The target was the tRNA-binding domain of the phenylalanine--tRNA ligase beta subunit from Mycoplasmoides gallisepticum.

Target sequence: FSMIDYLIIGKIFTIKKHPHAEKLNICSIQISDNKFINIISDSPNLFDQTKVLNKYVIVAMEGAELPNGITVINRDIRGMNSSGLLCSYADLNPQSSEYLSEYDSKNIIILDKANLGDTEVY

Starting nanobody (VHH) sequence, numbered sequentially like the target: EVQLVESGGGLVQAGGSLRLSCAASGFTFRSPGDGWYRQAPGKQRVVVASIYIGGKIYYPDSVKGRFTISRDNAKNTVYLQMNSLKPEDTAVYYCAKLRLGRRFRYHWGQGTQVTVSS

Predicted structure:
Amino acid sequence: FSMIDYLIIGKIFTIKKHPHAEKLNICSIQISDNKFINIISDSPNLFDQTKVLNKYVIVAMEGAELPNGITVINRDIRGMNSSGLLCSYADLNPQSSEYLSEYDSKNIIILDKANLGDTEVY
Amino acid sequence: EVQLVESGGGLVQAGGSLRLSCAASGFTFRSPGDGWYRQAPGKQRVVVASIYIGGKIYYPDSVKGRFTISRDNAKNTVYLQMNSLKPEDTAVYYCAKLRLGRRFRYHWGQGTQVTVSS
Repeated sequence: FSMIDYLIIGKIFTIKKHPHAEKLNICSIQISDNKFINIISDSPNLFDQTKVLNKYVIVAMEGAELPNGITVINRDIRGMNSSGLLCSYADLNPQSSEYLSEYDSKNIIILDKANLGDTEVY
Repeated sequence: EVQLVESGGGLVQAGGSLRLSCAASGFTFRSPGDGWYRQAPGKQRVVVASIYIGGKIYYPDSVKGRFTISRDNAKNTVYLQMNSLKPEDTAVYYCAKLRLGRRFRYHWGQGTQVTVSS
């Protein structure tokens, strides 16, 4: 019996501007060798593609329960489907509002080294 | 089940130093978020240091410059170096580790007492 992991390492494959919202990006995220999902994000660091393309991210898939009590759902955002959430430091810490900067609360975590699909990070 | 074991607490004079360690038993994965928390008598448990994947580190102002969190990934151990200790640092110190997978879940140790005498 294999367990379903909702919180995994993914890799940013492409980033495209949302056709109907200037602050949103549509990210194609690789979650396994042959599986990609689309995630829509307003994270500001996604606009500097040279720093984030082909880098690793923490993906919360539909059904994930985050430490702040939120359950991730798939949804349509301005007419485009989003199949998860790219985690920020705020998503990882229930006390984050007292200690994180606005930048760290808004920007997704980017990793230079990781293994695709892992539940461990380095 | 995961168990975290803190060590290195004790009684110390004001101005002194202590180094706390947190070792995990029952699993060997690396956490995306490690932290040290403390709870003084009659107060809520609060964070005093956090280290996340990507190397991001946070300290509240009350300990910034005096406390240093570090991690030895090979030993799956997180440390808290506490310098220039003050009587108000007296508390039970807990380590916490975040685990990915099915759901986010913080794992807590049982704590280690730190007492700073004036």

All structures and binding changes described here were computed predictions, not laboratory measurements.

## Variant 1: G101W

The first substitution, G101W, placed a tryptophan in the binder's CDR3 loop, where the glycine had only grazed target Y6. In the prediction, it appeared to impair binding. The variant could not be placed reliably on the target, so its contacts were unknown. A bulky ring may not have fitted, or the loop may have needed glycine's backbone freedom. The starting sequence remained the working design.

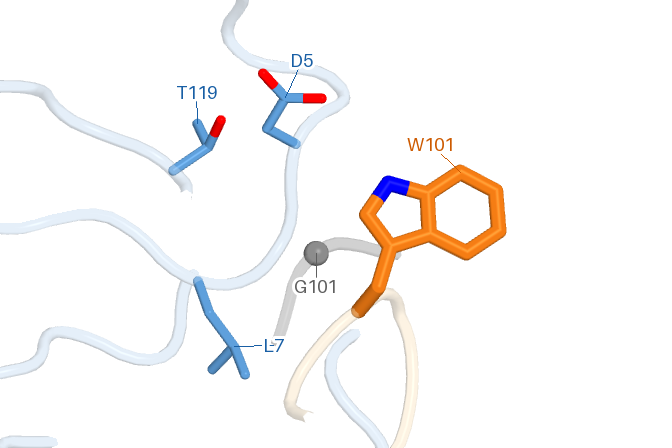
G101W near target D5, L7 and T119, with the old residue in gray, the new side chain in orange and target residues in blue. In every panel, a dashed line is a polar contact in that particular model; a bond that most other predictions lack is treated as absent in the text.

## Variant 2: R30S

R30S shortened a CDR1 arginine that lay against target Y122. Taken alone, this variant was predicted to bind less tightly than the working design, and it was set aside. No dependable arrangement of the complex emerged. Arginine can lay its long side chain along an aromatic ring, and serine probably lacked the reach.

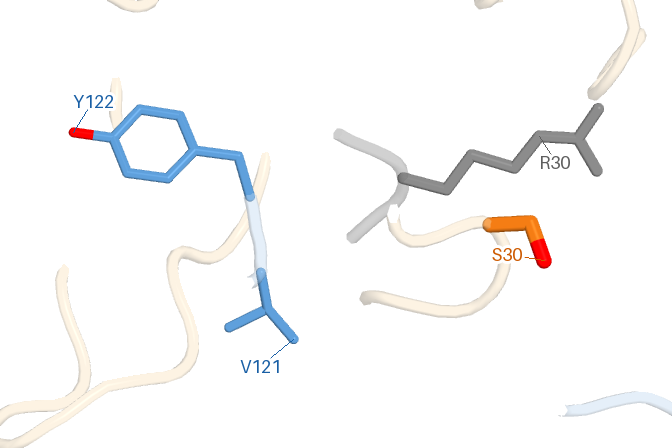
R30S beside target V121 and Y122.

## Variant 3: Y106Q

Y106Q replaced a CDR3 tyrosine that rested on target P67 and P94 and hydrogen-bonded to the backbone of target L92. Following this substitution, the target was expected to be bound worse than by the working design. The new contacts were uncertain. Glutamine can donate a hydrogen bond, but it may have been a poor substitute for an aromatic face against proline rings.

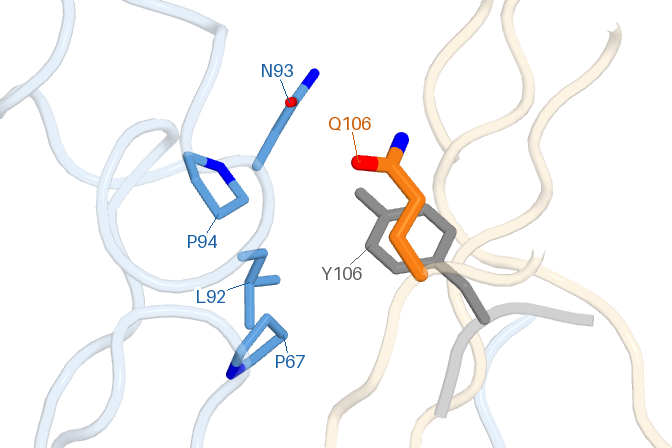
Y106Q with target P67, L92, N93 and P94.

## Variant 4: K56N

In CDR2, K56N exchanged a lysine that leaned on target Y89 and formed a salt bridge with target D104. When this substitution was made, the binder was predicted to bind worse. Its position on the target was unresolved, but a short, neutral asparagine would have given up the charge pairing and probably some contact with the ring.

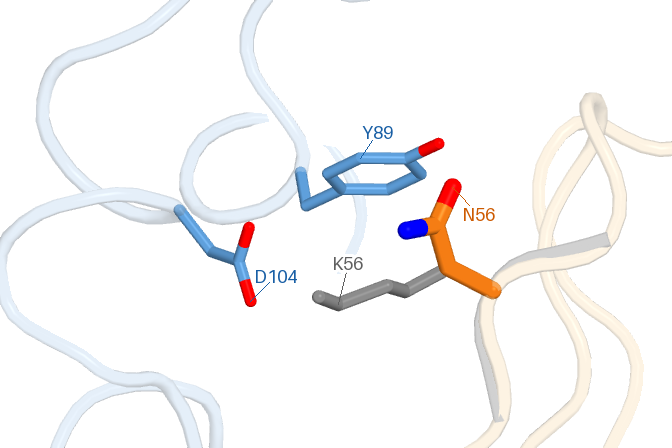
K56N laid onto the earlier design's pose, with target Y89 and D104.

## Variant 5: I53M

I53M altered a CDR2 isoleucine that sat against the hydrophobic target residues I58, L111 and V121 and made a backbone hydrogen bond with target Y89. The modeling suggested that it loosened binding relative to the working design. There was no trustworthy pose to inspect. Methionine is also hydrophobic, so the loss may have reflected its greater flexibility and unbranched shape.

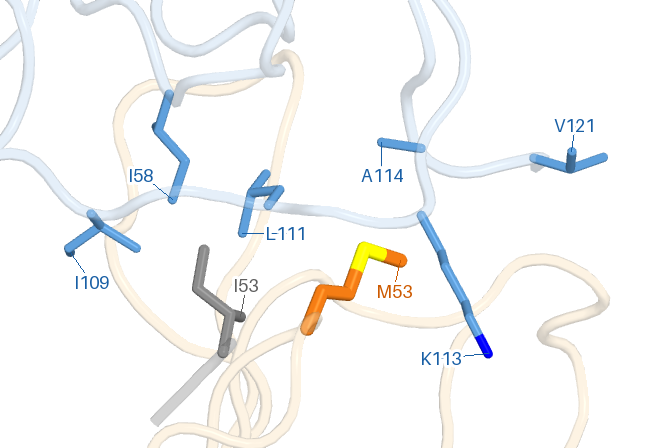
I53M among target residues including I58, I109, L111 and V121.

## Variant 6: Y52S

Y52S removed the neighboring CDR2 ring, which touched target Y89, L92 and N93 and hydrogen-bonded to the last of these. The substitution appeared to impair predicted binding severely. No clear binding geometry was found. Serine retained a hydroxyl, but presumably could neither cover this surface nor hold that hydroxyl as far out as tyrosine did.

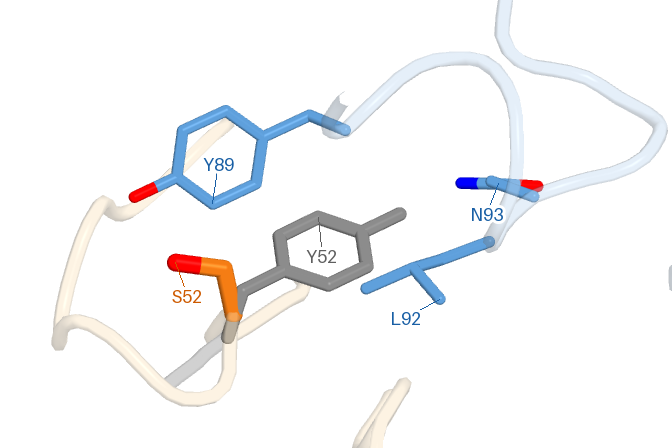
Y52S laid onto the earlier design's pose, with target Y89, L92 and N93.

## Variant 7: Y52N

Y52N put an amide in place of the same tyrosine, opposite target Y89, L92 and N93. On its own, this variant was predicted to bind far less tightly than the working design. It too lacked a reliable pose. Together, the serine and asparagine results suggested that polarity was insufficient here without the ring's size and reach.

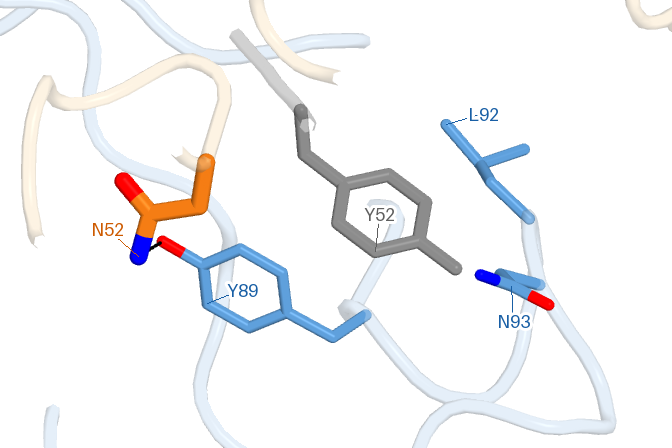
Y52N facing target Y89, L92 and N93.

## Variant 8: F29S

F29S replaced a CDR1 phenylalanine that pressed against target E120. Following this substitution, the target was expected to be bound better than by the working design. The serine stayed in contact with target E120 and added a hydrogen bond to it. A carboxylate is generally better matched by a hydroxyl than by a nonpolar ring, which probably explained the gain. F29S entered the working design.

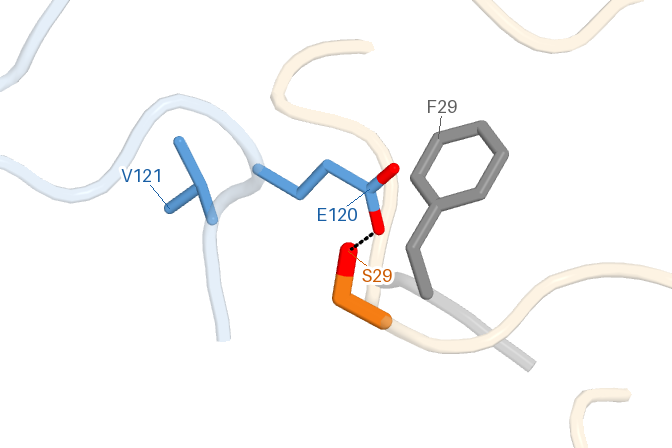
F29S beside target E120 and V121.

## Variant 9: G54R

G54R added a long, positively charged side chain to CDR2, where glycine had just brushed target L111. With this substitution made, the binder was predicted to bind much worse. The complex was too uncertain to show why. Arginine may have crowded the interface beside binder Y52 and I53, although its charge could also have mattered.

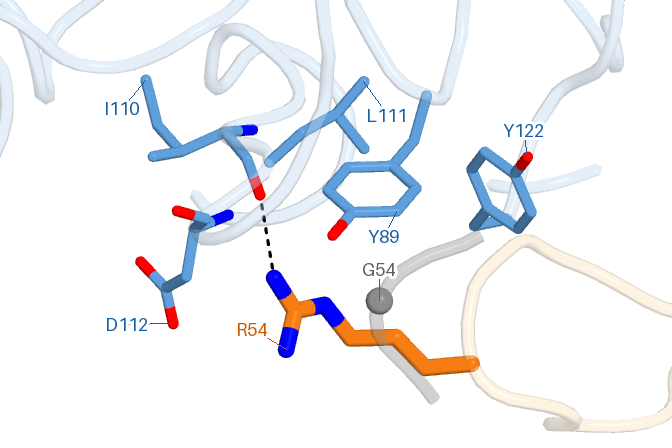
G54R with target Y89, I110, L111, D112 and Y122.

## Variant 10: Y106T

Y106T changed the CDR3 tyrosine that, in the working design, touched target P94 and hydrogen-bonded to the backbone of target L92. The modeled complex suggested that the substitution loosened binding. Threonine made no lasting contact with the target. Binder R45 also lost its backbone hydrogen bond with target Q95, and binder F104 came away from target L7. As with glutamine, the replacement probably could not reproduce tyrosine's ring and distant hydroxyl.

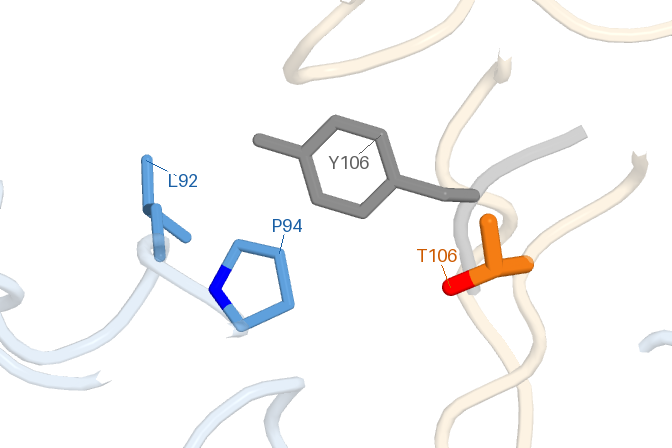
Y106T near target L92 and P94.

## Variant 11: L100W

L100W enlarged a CDR3 leucine that lay on target L7. It appeared to have essentially no effect on predicted binding. The tryptophan spread across target L7, I9, T119 and E120, while binder L98 gained contact with target P67. The contacts did not explain why this broader footprint brought no benefit. The working design kept its leucine.

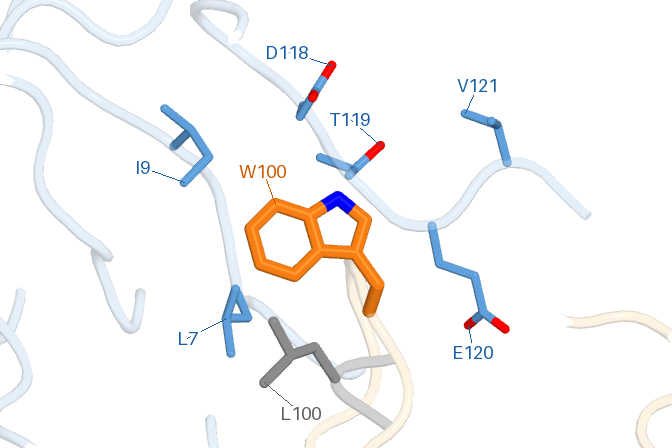
L100W among target residues including L7, I9, T119 and E120.

## Variant 12: F104Y

F104Y added a hydroxyl to a CDR3 phenylalanine that nestled against target L7, L66 and P67 and shared a backbone-to-backbone hydrogen bond with target E65. Taken alone, the variant was expected to bind less tightly than the working design. Tyrosine kept these interactions except the contact with target L7, and binder Y106 lost its hydrogen bond to target L92. The extra polar bulk may have been awkward in this largely hydrophobic patch.

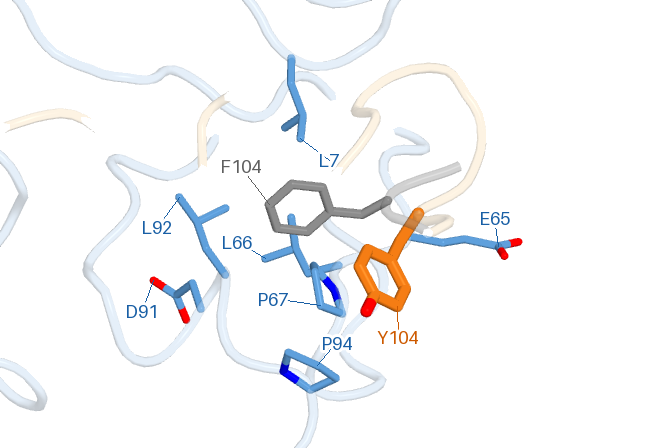
F104Y with target residues including L7, E65, L66, P67 and L92.

## Variant 13: I53L

I53L moved the branch point of the CDR2 side chain that touched target I58, L111 and V121. After this substitution, the target was predicted to be bound worse than by the working design. Leucine still reached target I58 and V121, but not L111. Considered alongside methionine, it suggested that this patch favored isoleucine's particular shape beyond simple hydrophobicity.

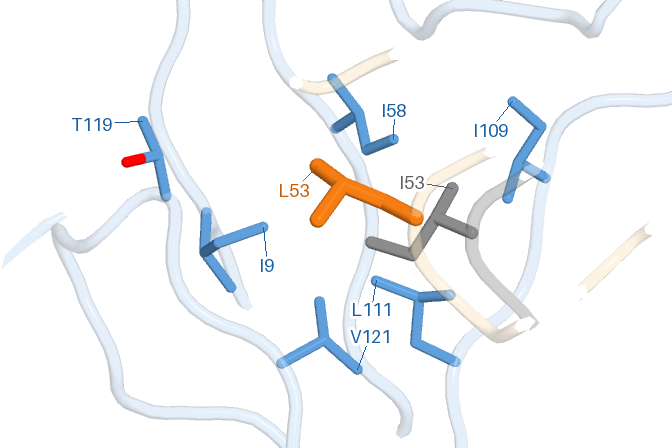
I53L among target residues including I58, L111 and V121.

## Variant 14: T28H

T28H changed a CDR1 threonine that had no persistent contact with the target. With histidine there, the binder was predicted to bind about equally well. The new ring merely skimmed target E120, while binder R30 lost contact with target Y122 and binder I53 with target V121. Position 28 was probably peripheral, though it was unclear why those losses cost so little. T28H was not kept.

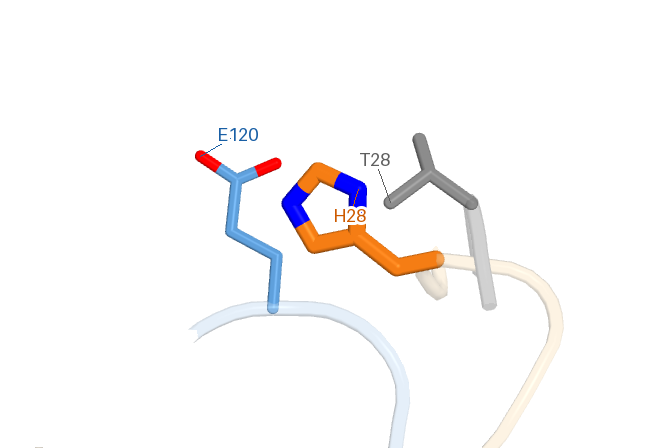
T28H near target E120.

## Variant 15: Y58I

Y58I replaced a CDR2 tyrosine that rested against target Y99 and L100. The modeled complex suggested that it tightened binding relative to the working design. Isoleucine touched the same target residues, and binder R45 lost its backbone hydrogen bond with target Q95, so the contacts did not account for the gain. A compact aliphatic group may simply have fitted more comfortably. Y58I joined F29S in the working design.

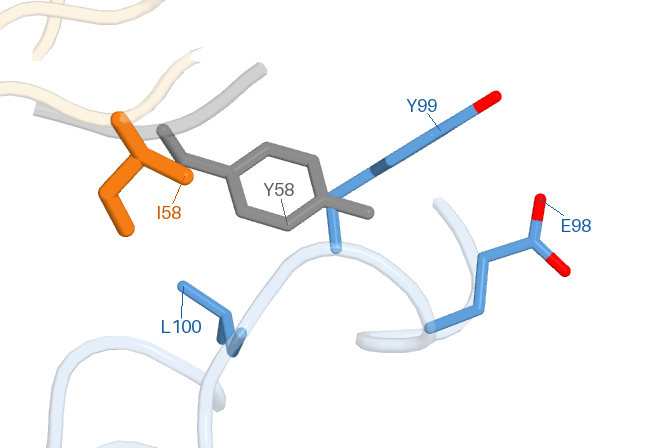
Y58I beside target E98, Y99 and L100.

## Variant 16: R30I

R30I replaced the CDR1 arginine, which now both lay against target Y122 and hydrogen-bonded to it. In the prediction, the substitution appeared to impair binding. Isoleucine found no stable partner, and binder N73 also lost contact with target Y122. Since serine had fared poorly too, arginine's combination of length and a polar tip seemed to matter.

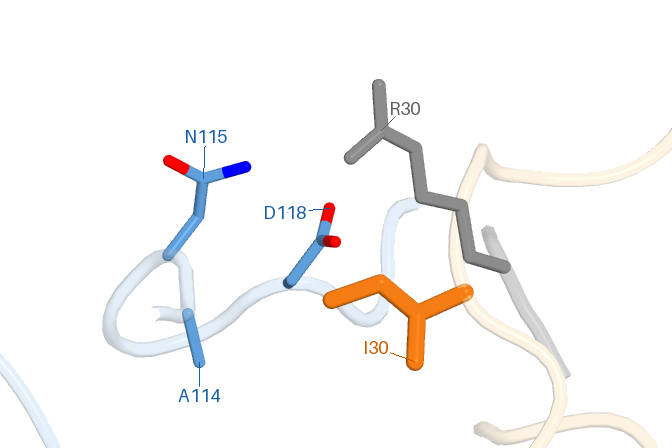
R30I with the old binder laid onto the new pose, near target A114, N115 and D118.

## Variant 17: P32V

P32V exchanged a CDR1 proline that made only glancing contact with target L92 and V121. By itself, this variant was expected to bind about as tightly as the working design. Valine settled against target L92, and binder L100 and F104 gained packing against target T119 and E65, respectively. However, binder N73 left target Y122, and target E65 lost its backbone hydrogen bond with binder R102 and its contact with binder R103. These changes may have canceled out, and the working design stayed as it was.

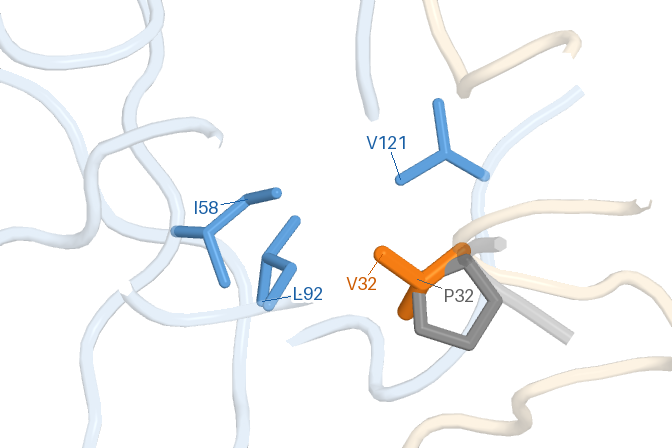
P32V with target I58, L92 and V121.

## Variant 18: P32V and F104V

This variant combined P32V in CDR1 with F104V in CDR3. The proline had grazed target L92 and V121, while the phenylalanine had touched target Y6, L7, A64, L66 and P67 and shared a backbone hydrogen bond with target E65. Following both substitutions, the target was predicted to be bound better than by the working design.

Binder V32 met target L92, and V104 retained target Y6, L7 and L66 without the backbone bond. Binder L100 gained target I8 and I9, and binder R45 recovered its bond with target Q95. Binder I53, N73 and R102 lost contact with target V121, Y122 and Y6, respectively.

A smaller nonpolar residue at 104 may have let CDR3 settle differently. P32V alone had been neutral, but F104V was never tested alone, so the gain could have required the pair. Both were carried forward.

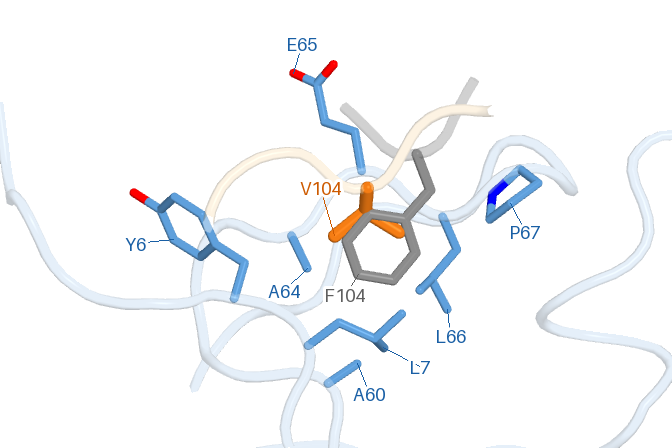
F104V among target residues including Y6, L7, E65, L66 and P67.

## Variant 19: G54D

G54D put a short, acidic side chain at the CDR2 glycine that lightly touched target L111. Once this substitution was made, the binder was predicted to bind better. Aspartate hydrogen-bonded to target Y89 and lay against both that residue and target I109.

Binder R30 gained contact with target V121 and binder V32 with target I58, while framework Y37 formed a hydrogen bond to target N93. Binder K56 lost its salt bridge with target D104, and binder V47 and I58 left target Y99. Aspartate was probably short enough to fit where arginine had not, and it offered a hydrogen-bond acceptor. G54D was kept.

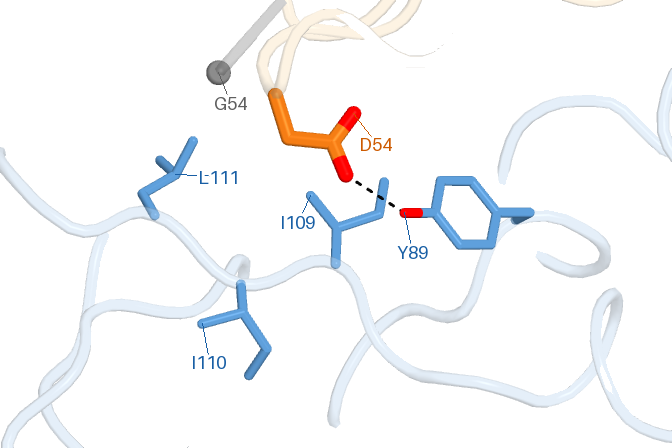
G54D with target Y89, I109, I110 and L111.

## The final design

The best design overall carried F29S, P32V, G54D, Y58I and F104V. It was predicted to bind far better than the starting nanobody, and its interface was modeled with confidence.

Final sequence: EVQLVESGGGLVQAGGSLRLSCAASGFTSRSVGDGWYRQAPGKQRVVVASIYIDGKIIYPDSVKGRFTISRDNAKNTVYLQMNSLKPEDTAVYYCAKLRLGRRVRYHWGQGTQVTVSS

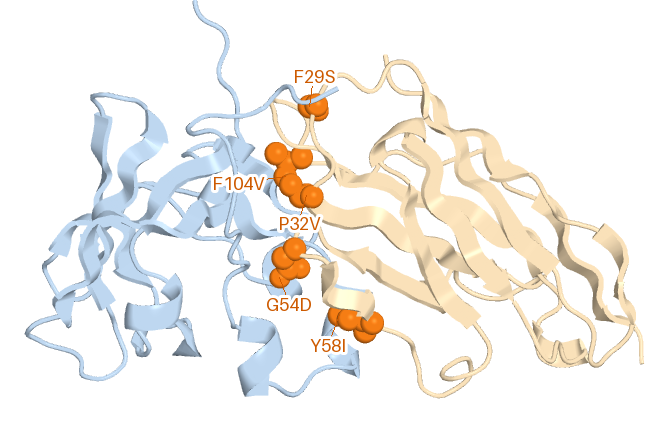
The whole final complex, with the target in pale blue, the binder in pale orange and the side chains that differ from the start as orange spheres.

## What the predictions favored

In CDR2, the predictions favored tyrosine at binder position 52, against target Y89 and N93, and isoleucine at 53, against target L111. Small polar replacements at 52 were very costly, and even close hydrophobic relatives at 53 did worse. Position 54 suited an aspartate that hydrogen-bonded to target Y89, and 58 preferred isoleucine to tyrosine beside target L100. Lysine did better than asparagine at 56, although its salt bridge was absent from the final model.

In CDR3, the predictions favored hydrophobic side chains at binder positions 100 and 104, around target L7. Leucine and tryptophan served about equally at 100, while valine at 104 was favored together with valine at 32. Glycine suited 101, where the final model paired its backbone with target Y6 and L7, and tyrosine suited 106, reaching the backbone of target L92.

In CDR1, the preferred residues were a long arginine at 30 and a small, polar serine at 29, although the serine's bond to target E120 did not persist in the final model. Binder Y37, R45, V47, S50 and P60 also met the target between N93 and Y99, but were never varied.

The substitutions to avoid, by these predictions, were those that removed the tyrosine rings at binder positions 52 and 106, shortened R30 or K56, reshaped I53, added a hydroxyl to F104, or put large side chains at 54 or 101.